User: The target is a bacterial thioesterase domain-containing protein: MMSLEDIIAEYLKHPMHHNLNMNVELGKNSATITMTIHDSVINLVGILHGAIYFKLIDDACFFAALSARESSFVATSNMTIHYLKPASKGVLIAHAKMITKQGRKYLCECEIKDEEGTIYTYGSGSFIEPKKSYDYQARFKQEPI

The starting design is a 63-residue minibinder: VEARFRDPLLGLDEVVTTTRVSDDHVRIRLDVHDRDTDRRYEIFIDIRRRNGIIRATMRFRDV

This is the structural model for those sequences.
């Protein structure tokens, strides 16, 4: 079973993150992801794509749930997101908390702020530890050439 | 430890070097060649565990 460190390593190695200067911090029942806005995540009108806000919140909540227990995987069941302020540059900080766990269900919330504390997006939702086991795939495990 | 990866979909050649700096610190370097644009860049990832907190940082360097 992959450690939390190994899961974070595979997450950060993913090519979609290469130019975003991502940082990940896992605490007890919590996770913080920072991302630097790059032109690749900007929509047609020059602001951060709404899907990227969702990605940050979903990823942060996922890690918060993993940090709370020995869960190897949780799947998003639902998420409600409030887009409060557009962003076009700078660093975004997604801070998620796992609020409670009831059986296989995890309740999480996350807010996205900038470095000055201005709130850009808030979300809350639930995650389910599925009965079927899923294995993480290591992208970079291969024999030397 | 060094590993090589060719991404057939994204057109990337990657050399991944993993170094265990200490029991609580792993460093990962990616040397990337984008075959489609012929550009090269480097990614540095440091993962540390201290006092129960895991902190991972990543930075990008265009070559």
């Amino acid at each position: 079973m992959m450690s939390l460190e190994d899961i974070i390593a595979e997450y950060l190695k993913h090519p979609m993150h290469h130019n975003l200067n991502m940082n990940v911090e896992l605490g007890k029942n919590s996770a913080t992801i920072t991302m630097t806005i790059h032109d690749s995540v900007i929509n047609l009108v020059g602001i951060l794509h709404g899907a990227i806000y969702f990605k940050l919140i979903d990823d942060a909540c996922f890690f918060a749930a993993l940090s709370a227990r020995e869960s190897s995987f949780v799947a998003t069941s639902n998420m409600t997101i409030h887009y409060l302020k557009p962003a076009s540059k700078g660093v975004l900080i997604a801070h998620a908390k796992m609020i409670t766990k009831q059986g296989r269900k995890y309740l999480c919330e996350c807010e996205i702020k900038d470095e000055e504390g201005t709130i850009y997006t808030y979300g809350s939702g639930s995650f389910i530890e599925p009965k079927k086991s899923y294995d993480y795939q290591a992208r970079f495990k291969q024999e030397p050439i | 430890v060094e590993a090589r990866f060719r991404d057939p979909l994204l057109g990337l050649d990657e050399v991944v070097t993993t170094t265990r700096v200490s029991d609580d610190h792993v460093r990962i370097r990616l040397d990337v060649h984008d075959r489609d644009t012929d550009r090269r860049y480097e990614i540095f990832i440091d993962i540390r565990r201290r006092n129960g907190i895991i902190r991972a940082t990543m930075r990008f360097r265009d070559v």

Where do they meet?

Model: The binder's strand 5 pairs, backbone to backbone, with target M22, V24 and L26. Strands 3 and 4 lie against the helical target surface from E5 to H18, while strands 1 and 2 reach target P15 and the tail beginning at R139. Structures and outcomes here are computed rather than measured, so every statement about binding is a prediction.

Each mutation is in the binder, and each variant is compared with the incumbent, the best design so far.

User: What do A56V and T57N do together in strand 5?

Model: The predicted effect is strongly negative. In the starting design, the backbone of A56 hydrogen-bonds to target V24, and T57 rests against target N23. The variant has no reliable docked arrangement. Valine may be too bulky for the paired strands, or asparagine may support a strand less well than threonine, but the two effects cannot be separated.

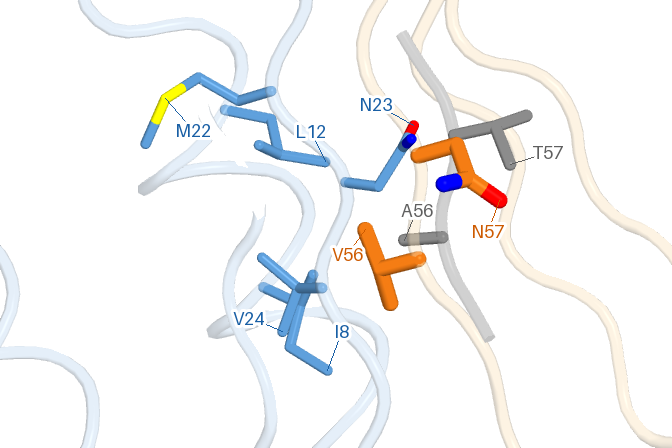
A56V and T57N, with the variant laid onto the earlier design's pose near target I8, L12, M22, N23 and V24; old side chains are gray, new ones orange and target residues blue. The close-ups each come from a single predicted structure, whose polar contacts are dashed; the text counts only contacts that most of the models share.

User: And R59Y, further along that strand?

Model: Predicted binding is essentially unchanged. Arginine only grazes target N21, and tyrosine does the same, so there is apparently little to lose in this setting. The starting design remains the incumbent.

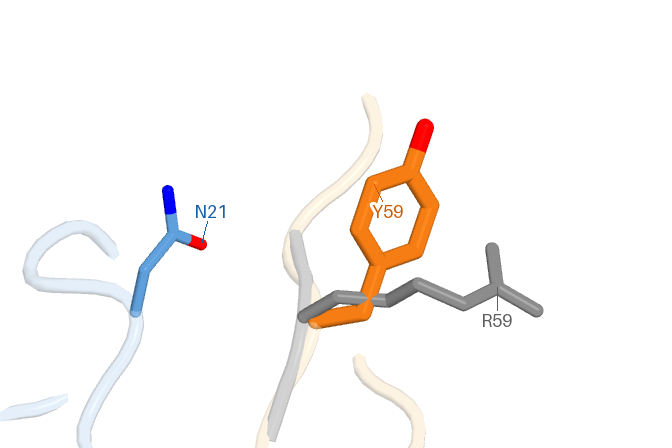
R59Y beside target N21.

User: How about A3E in strand 1 with F44D in strand 4?

Model: This variant is more likely to bind, by the model, and becomes the incumbent. Neither position touches the target consistently, before or after. Elsewhere, binder R59 now lies against target N21 and hydrogen-bonds to target N23, while binder M58 loses its contacts with those residues. The added negative charge may act indirectly, but the contacts give no clear explanation, and neither mutation can be credited alone.

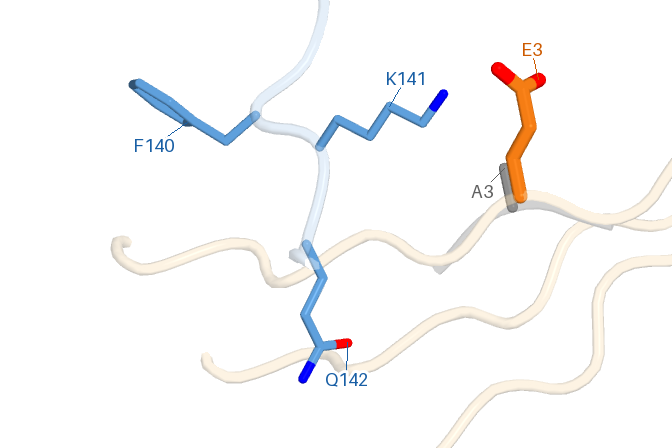
A3E near target F140, K141 and Q142.

User: With those carried forward, what does Y41F do in strand 4?

Model: The modelled interface deteriorates. Tyrosine both leans against target H18 and hydrogen-bonds to it. Phenylalanine keeps the ring contact but lacks the hydroxyl, so the bond disappears. Binder V32 gains a contact with the same histidine, without making up the difference. The hydroxyl therefore seems to matter.

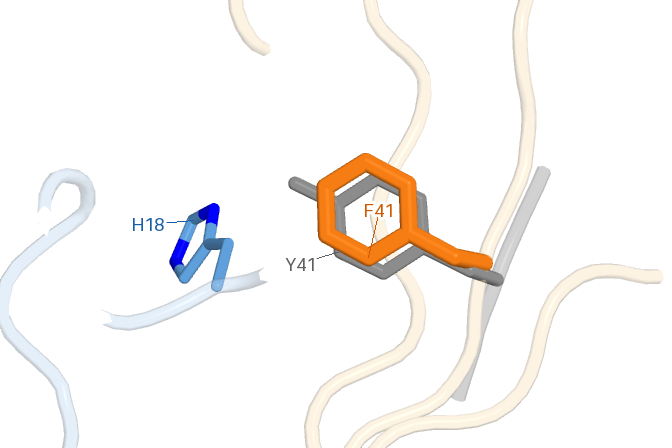
Y41F beside target H18.

User: What about E14F in strand 2?

Model: Predicted binding is reduced. Glutamate forms a salt bridge with target R139, whereas phenylalanine lies against target H18 and F140. In strand 5, binder M58 regains its contacts with target N21 and N23, and binder R59 loses its contact with N21. The likeliest reading is that the charge pair is worth more here than the new aromatic contacts.

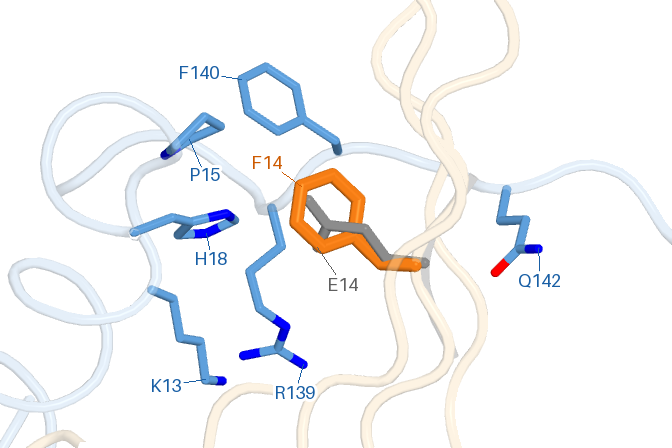
E14F among target K13, P15, H18, R139, F140 and Q142.

User: How does I47N fare, in strand 4?

Model: It is less likely to bind, by the model. Isoleucine sits against target E5 and A9 on the helix. Asparagine trades that fit for a hydrogen bond to the backbone of target E5, and the contact with target N21 passes from binder R59 to M58. This patch probably prefers nonpolar cover, since a polar amide must shed bound water to sit there.

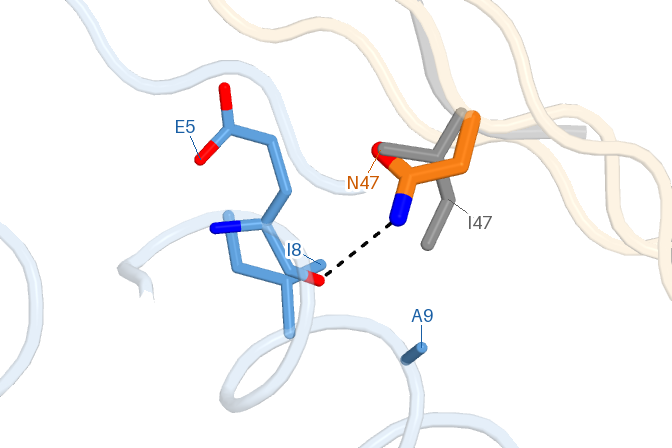
I47N near target E5, I8 and A9.

User: What happens with R4Q in strand 1?

Model: The predicted effect is neutral. In the incumbent, arginine just brushes target Q142. Glutamine touches target I145 instead, and binder M58 picks up target N21. The arginine's charge does not appear necessary, and the incumbent stays.

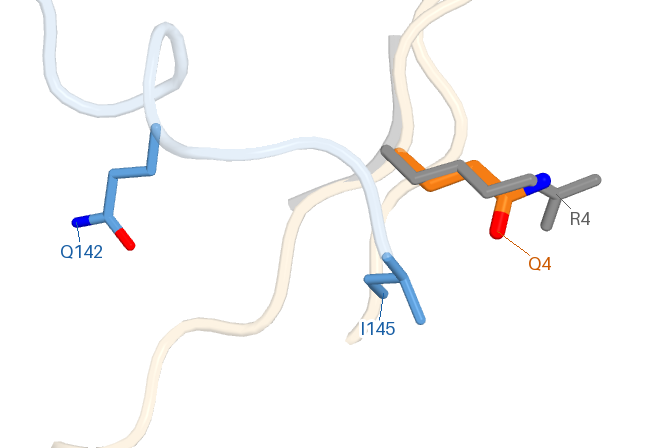
R4Q near target Q142 and I145.

User: And F60R in strand 5?

Model: The modelled interface improves, making this the new incumbent. Phenylalanine lies against target H18 and N19. Arginine gives up that packing and hydrogen-bonds to N19, while the backbone hydrogen bond to target N21 survives. A long side chain that donates hydrogen bonds plausibly suits this polar loop better than a nonpolar ring.

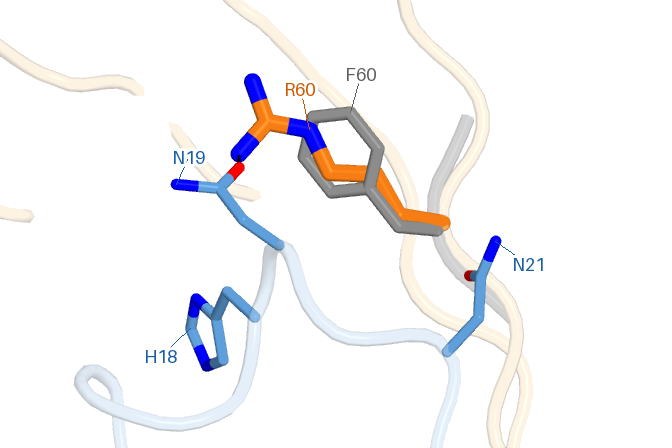
F60R near target H18, N19 and N21.

User: Building on A3E, F44D and F60R, what does the loop mutation L10K do?

Model: Predicted binding stays about level. Leucine touches target P15, while lysine finds no lasting partner. Strand 1 also shifts its contacts. Binder E3 loses the salt bridge it makes with target K141 in this incumbent, and binder F5 moves from target R139 and F140 to Q142. Binder R4 gains packing and a backbone hydrogen bond with target I145. These changes may offset one another, or the leucine may simply contribute little.

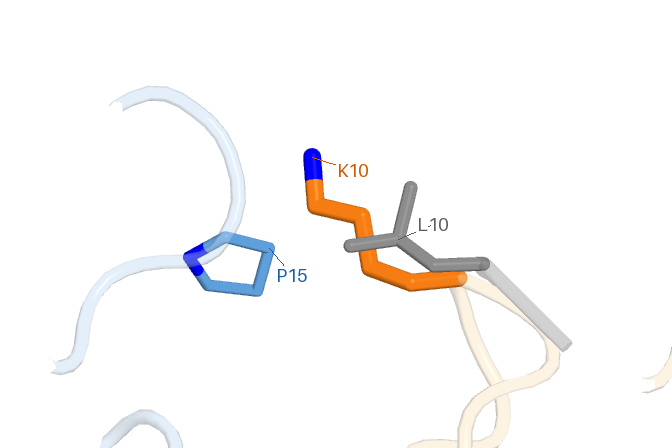
L10K near target P15.

User: What about L30F in strand 3 together with R59M?

Model: Predicted binding is sharply reduced. Phenylalanine still touches target K13, as leucine does. Methionine, however, only skims target N21, where the incumbent's R59 sits against it and hydrogen-bonds to target N23. Binder E3 and F5 shift as they do with L10K, which suggests that shift alone is not the cause.

The lost hydrogen bond may matter, and the earlier tolerance of R59Y comes from a design in which arginine lacks it. Crowding by the larger ring at binder position 30 is also possible, so the cause remains open.

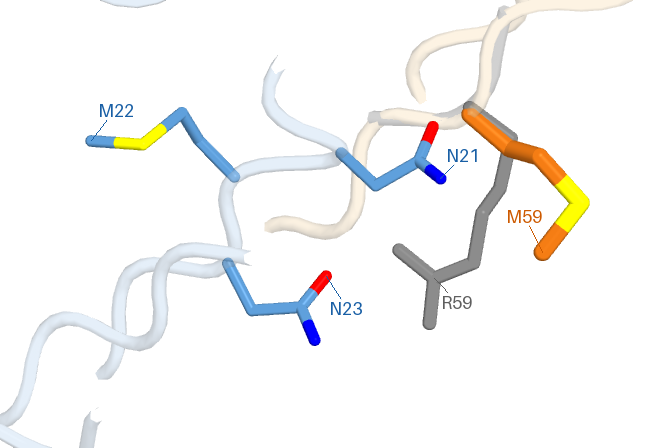
R59M near target N21, M22 and N23.

User: How does E3D compare?

Model: The modelled interface is no better or worse. Aspartate is one carbon shorter than glutamate but still forms the salt bridge with target K141. Either acid can apparently reach this flexible lysine.

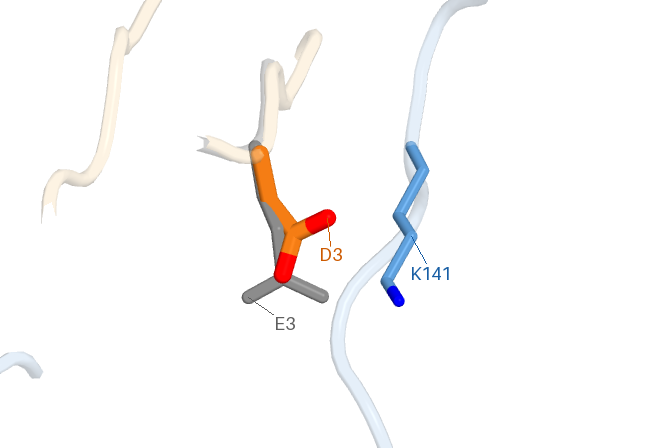
E3D beside target K141.

User: And R55K in strand 5?

Model: By the model, it is about as likely to bind as the incumbent. Arginine lies along target E25 and forms a salt bridge with it. Lysine keeps the contact and the positive charge but loses the bridge, so that particular pairing seems dispensable.

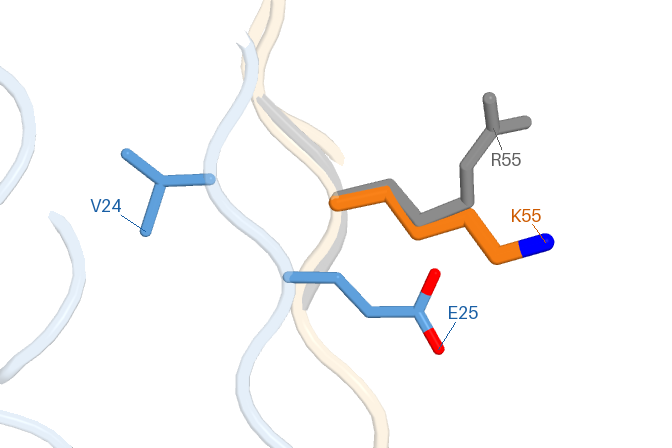
R55K beside target V24 and E25.

User: What does L30I do?

Model: Predicted binding is unchanged. Both side chains rest against target K13, whose long carbon stem can accommodate a nonpolar neighbour. Binder F5 loses its contact with target R139 at no evident cost. An aliphatic residue of the same size seems to serve equally well.

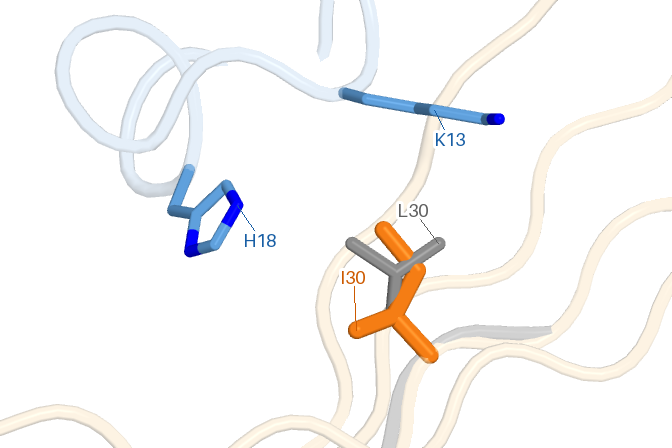
L30I near target K13 and H18.

User: What about I28L in strand 3 with I54E in strand 5?

Model: This variant is much less likely to bind, by the model, and no dependable placement on the target emerges. In the incumbent, I28 touches target K13. I54 nestles against target L4, E5 and I8, with its backbone hydrogen-bonded to target L26. Glutamate would put a negative charge beside nonpolar residues and another acid, which makes I54E the likelier culprit, though I28L may contribute.

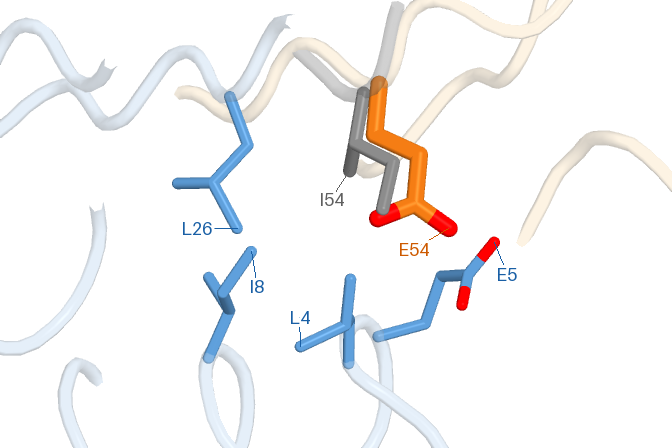
I54E, with the variant laid onto the earlier design's pose near target L4, E5, I8 and L26.

User: How does I53M fare in strand 5?

Model: The predicted effect is negligible. Isoleucine and methionine both lie against target E25, so a branched side chain and a flexible, straight one appear to offer similar nonpolar contact.

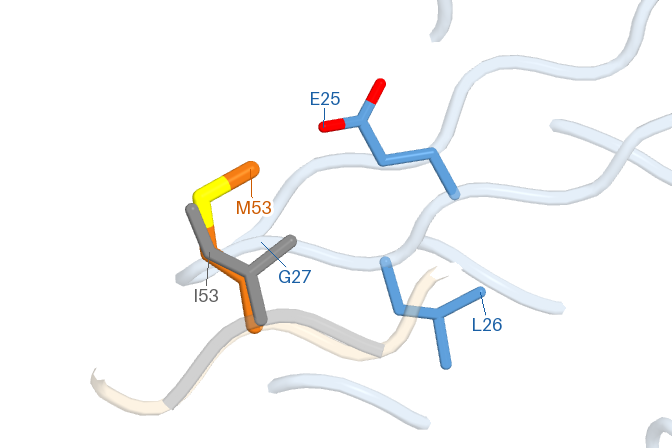
I53M near target E25, L26 and G27.

User: And M58S, on the same strand?

Model: The modelled interface holds about steady. Methionine touches target L12, H17, N21 and M22. Of those, the much smaller serine packs only against L12, but the backbone hydrogen bond with M22 remains. Binder I47 gains target I8, binder R59 bonds to the backbone of target M22, and binder T57 loses target N23. The strand pairing may matter more than this side chain, or the neighbours may compensate.

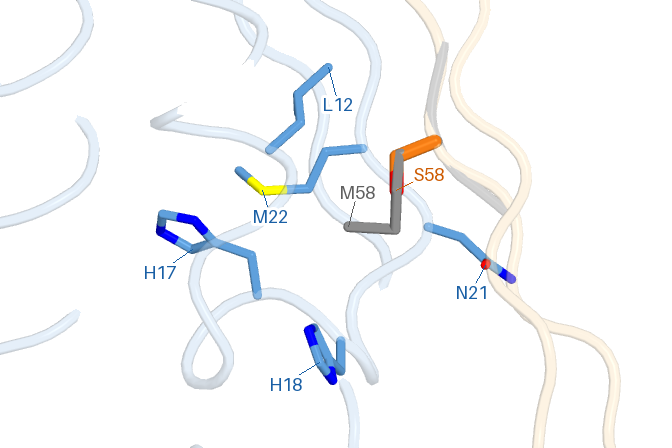
M58S among target L12, H17, H18, N21 and M22.

User: What happens with I54M and R60K together?

Model: Predicted binding is much the same. Methionine preserves isoleucine's contacts with target L4, E5 and I8 and the backbone bond to target L26. Lysine keeps the hydrogen bond to target N19 and lies against target H18 and N19, though the backbone bond to target N21 is lost.

The salt bridge with target E5 passes from binder R49 to R20, while binder V26 gains target E5 and binder R4 gains target I145. Both mutations preserve their side chain's character, which probably explains why the pair is tolerated.

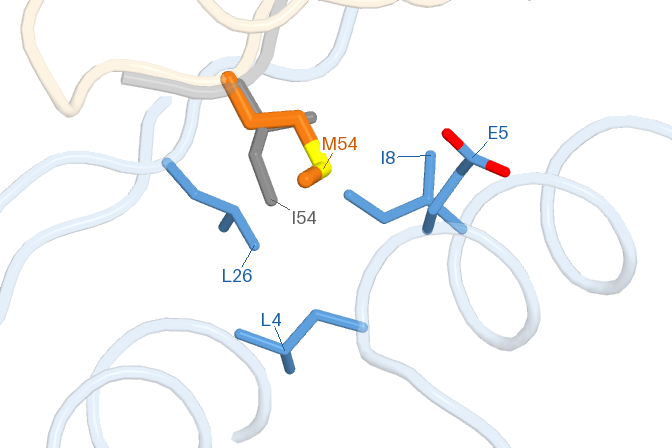
I54M near target L4, E5, I8 and L26.

User: What does R6P do in strand 1?

Model: The predicted effect is neither positive nor negative. Arginine touches target Q142, and proline makes no persistent contact. Binder E3 also loses its salt bridge with target K141, and binder F5 loses target R139 and F140. Proline often disrupts strands, so its tolerance suggests that this stretch contributes little to the interface.

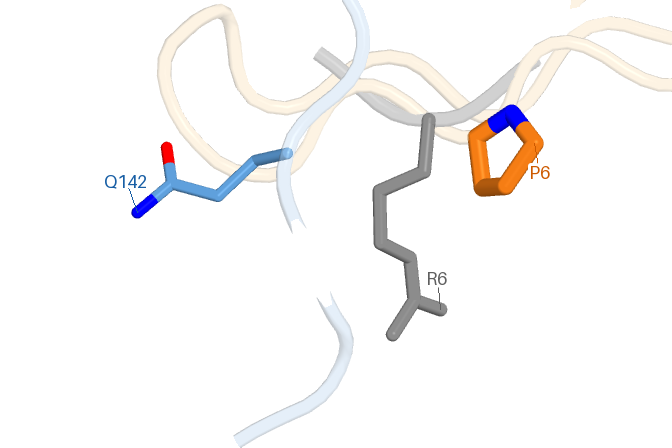
R6P near target Q142.

User: And F5Y, next to it?

Model: Predicted binding is again unchanged. Tyrosine lies against target R139, F140 and K141 just as phenylalanine does, and its hydroxyl adds no hydrogen bond to the target. The incumbent stays.

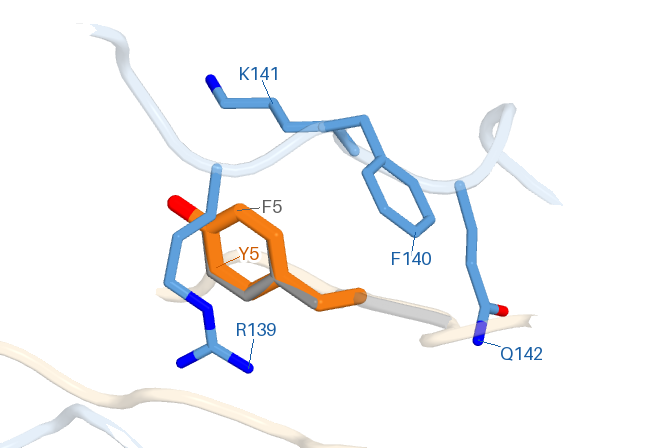
F5Y near target R139, F140, K141 and Q142.

User: Which design is best overall?

Model: The one carrying A3E, F44D and F60R. Its modelled interface is confident, and predicted binding is greatly improved over the start.

Its sequence is: VEERFRDPLLGLDEVVTTTRVSDDHVRIRLDVHDRDTDRRYEIDIDIRRRNGIIRATMRRRDV

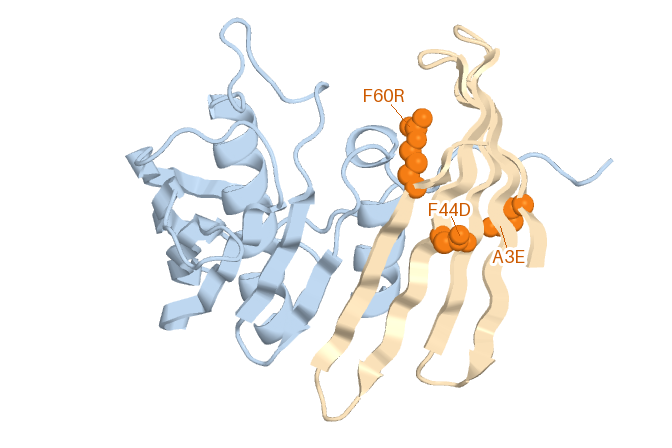
The whole final complex, with the target pale blue, the binder pale orange and the side chains that differ from the start as orange spheres.

User: What does this target want from a binder?

Model: The predictions favor a strand that pairs with target M22, V24 and L26 through binder positions 58, 56 and 54, with nonpolar side chains covering the neighbouring helix. That means isoleucine at binder 47 and probably isoleucine or methionine at 54.

They also favor specific polar partners: tyrosine at binder 41 for target H18, glutamate at 14 for target R139, and arginine, or perhaps lysine, at 60 for target N19. A3E and F44D help as a pair, for unclear reasons. Arginine at binder 59 and leucine or isoleucine at 30 are the cautious choices. Binder positions 3 to 6, 10, 53, 55 and 58 tolerate the single replacements tried in the improved designs.

The predictions argue against removing the hydroxyl at binder 41, replacing the acid at 14 with a nonpolar ring, or putting a polar amide at 47. The largest predicted losses come from A56V with T57N, L30F with R59M, and I28L with I54E, so those combinations are best avoided, even though no single mutation within them can be blamed with certainty.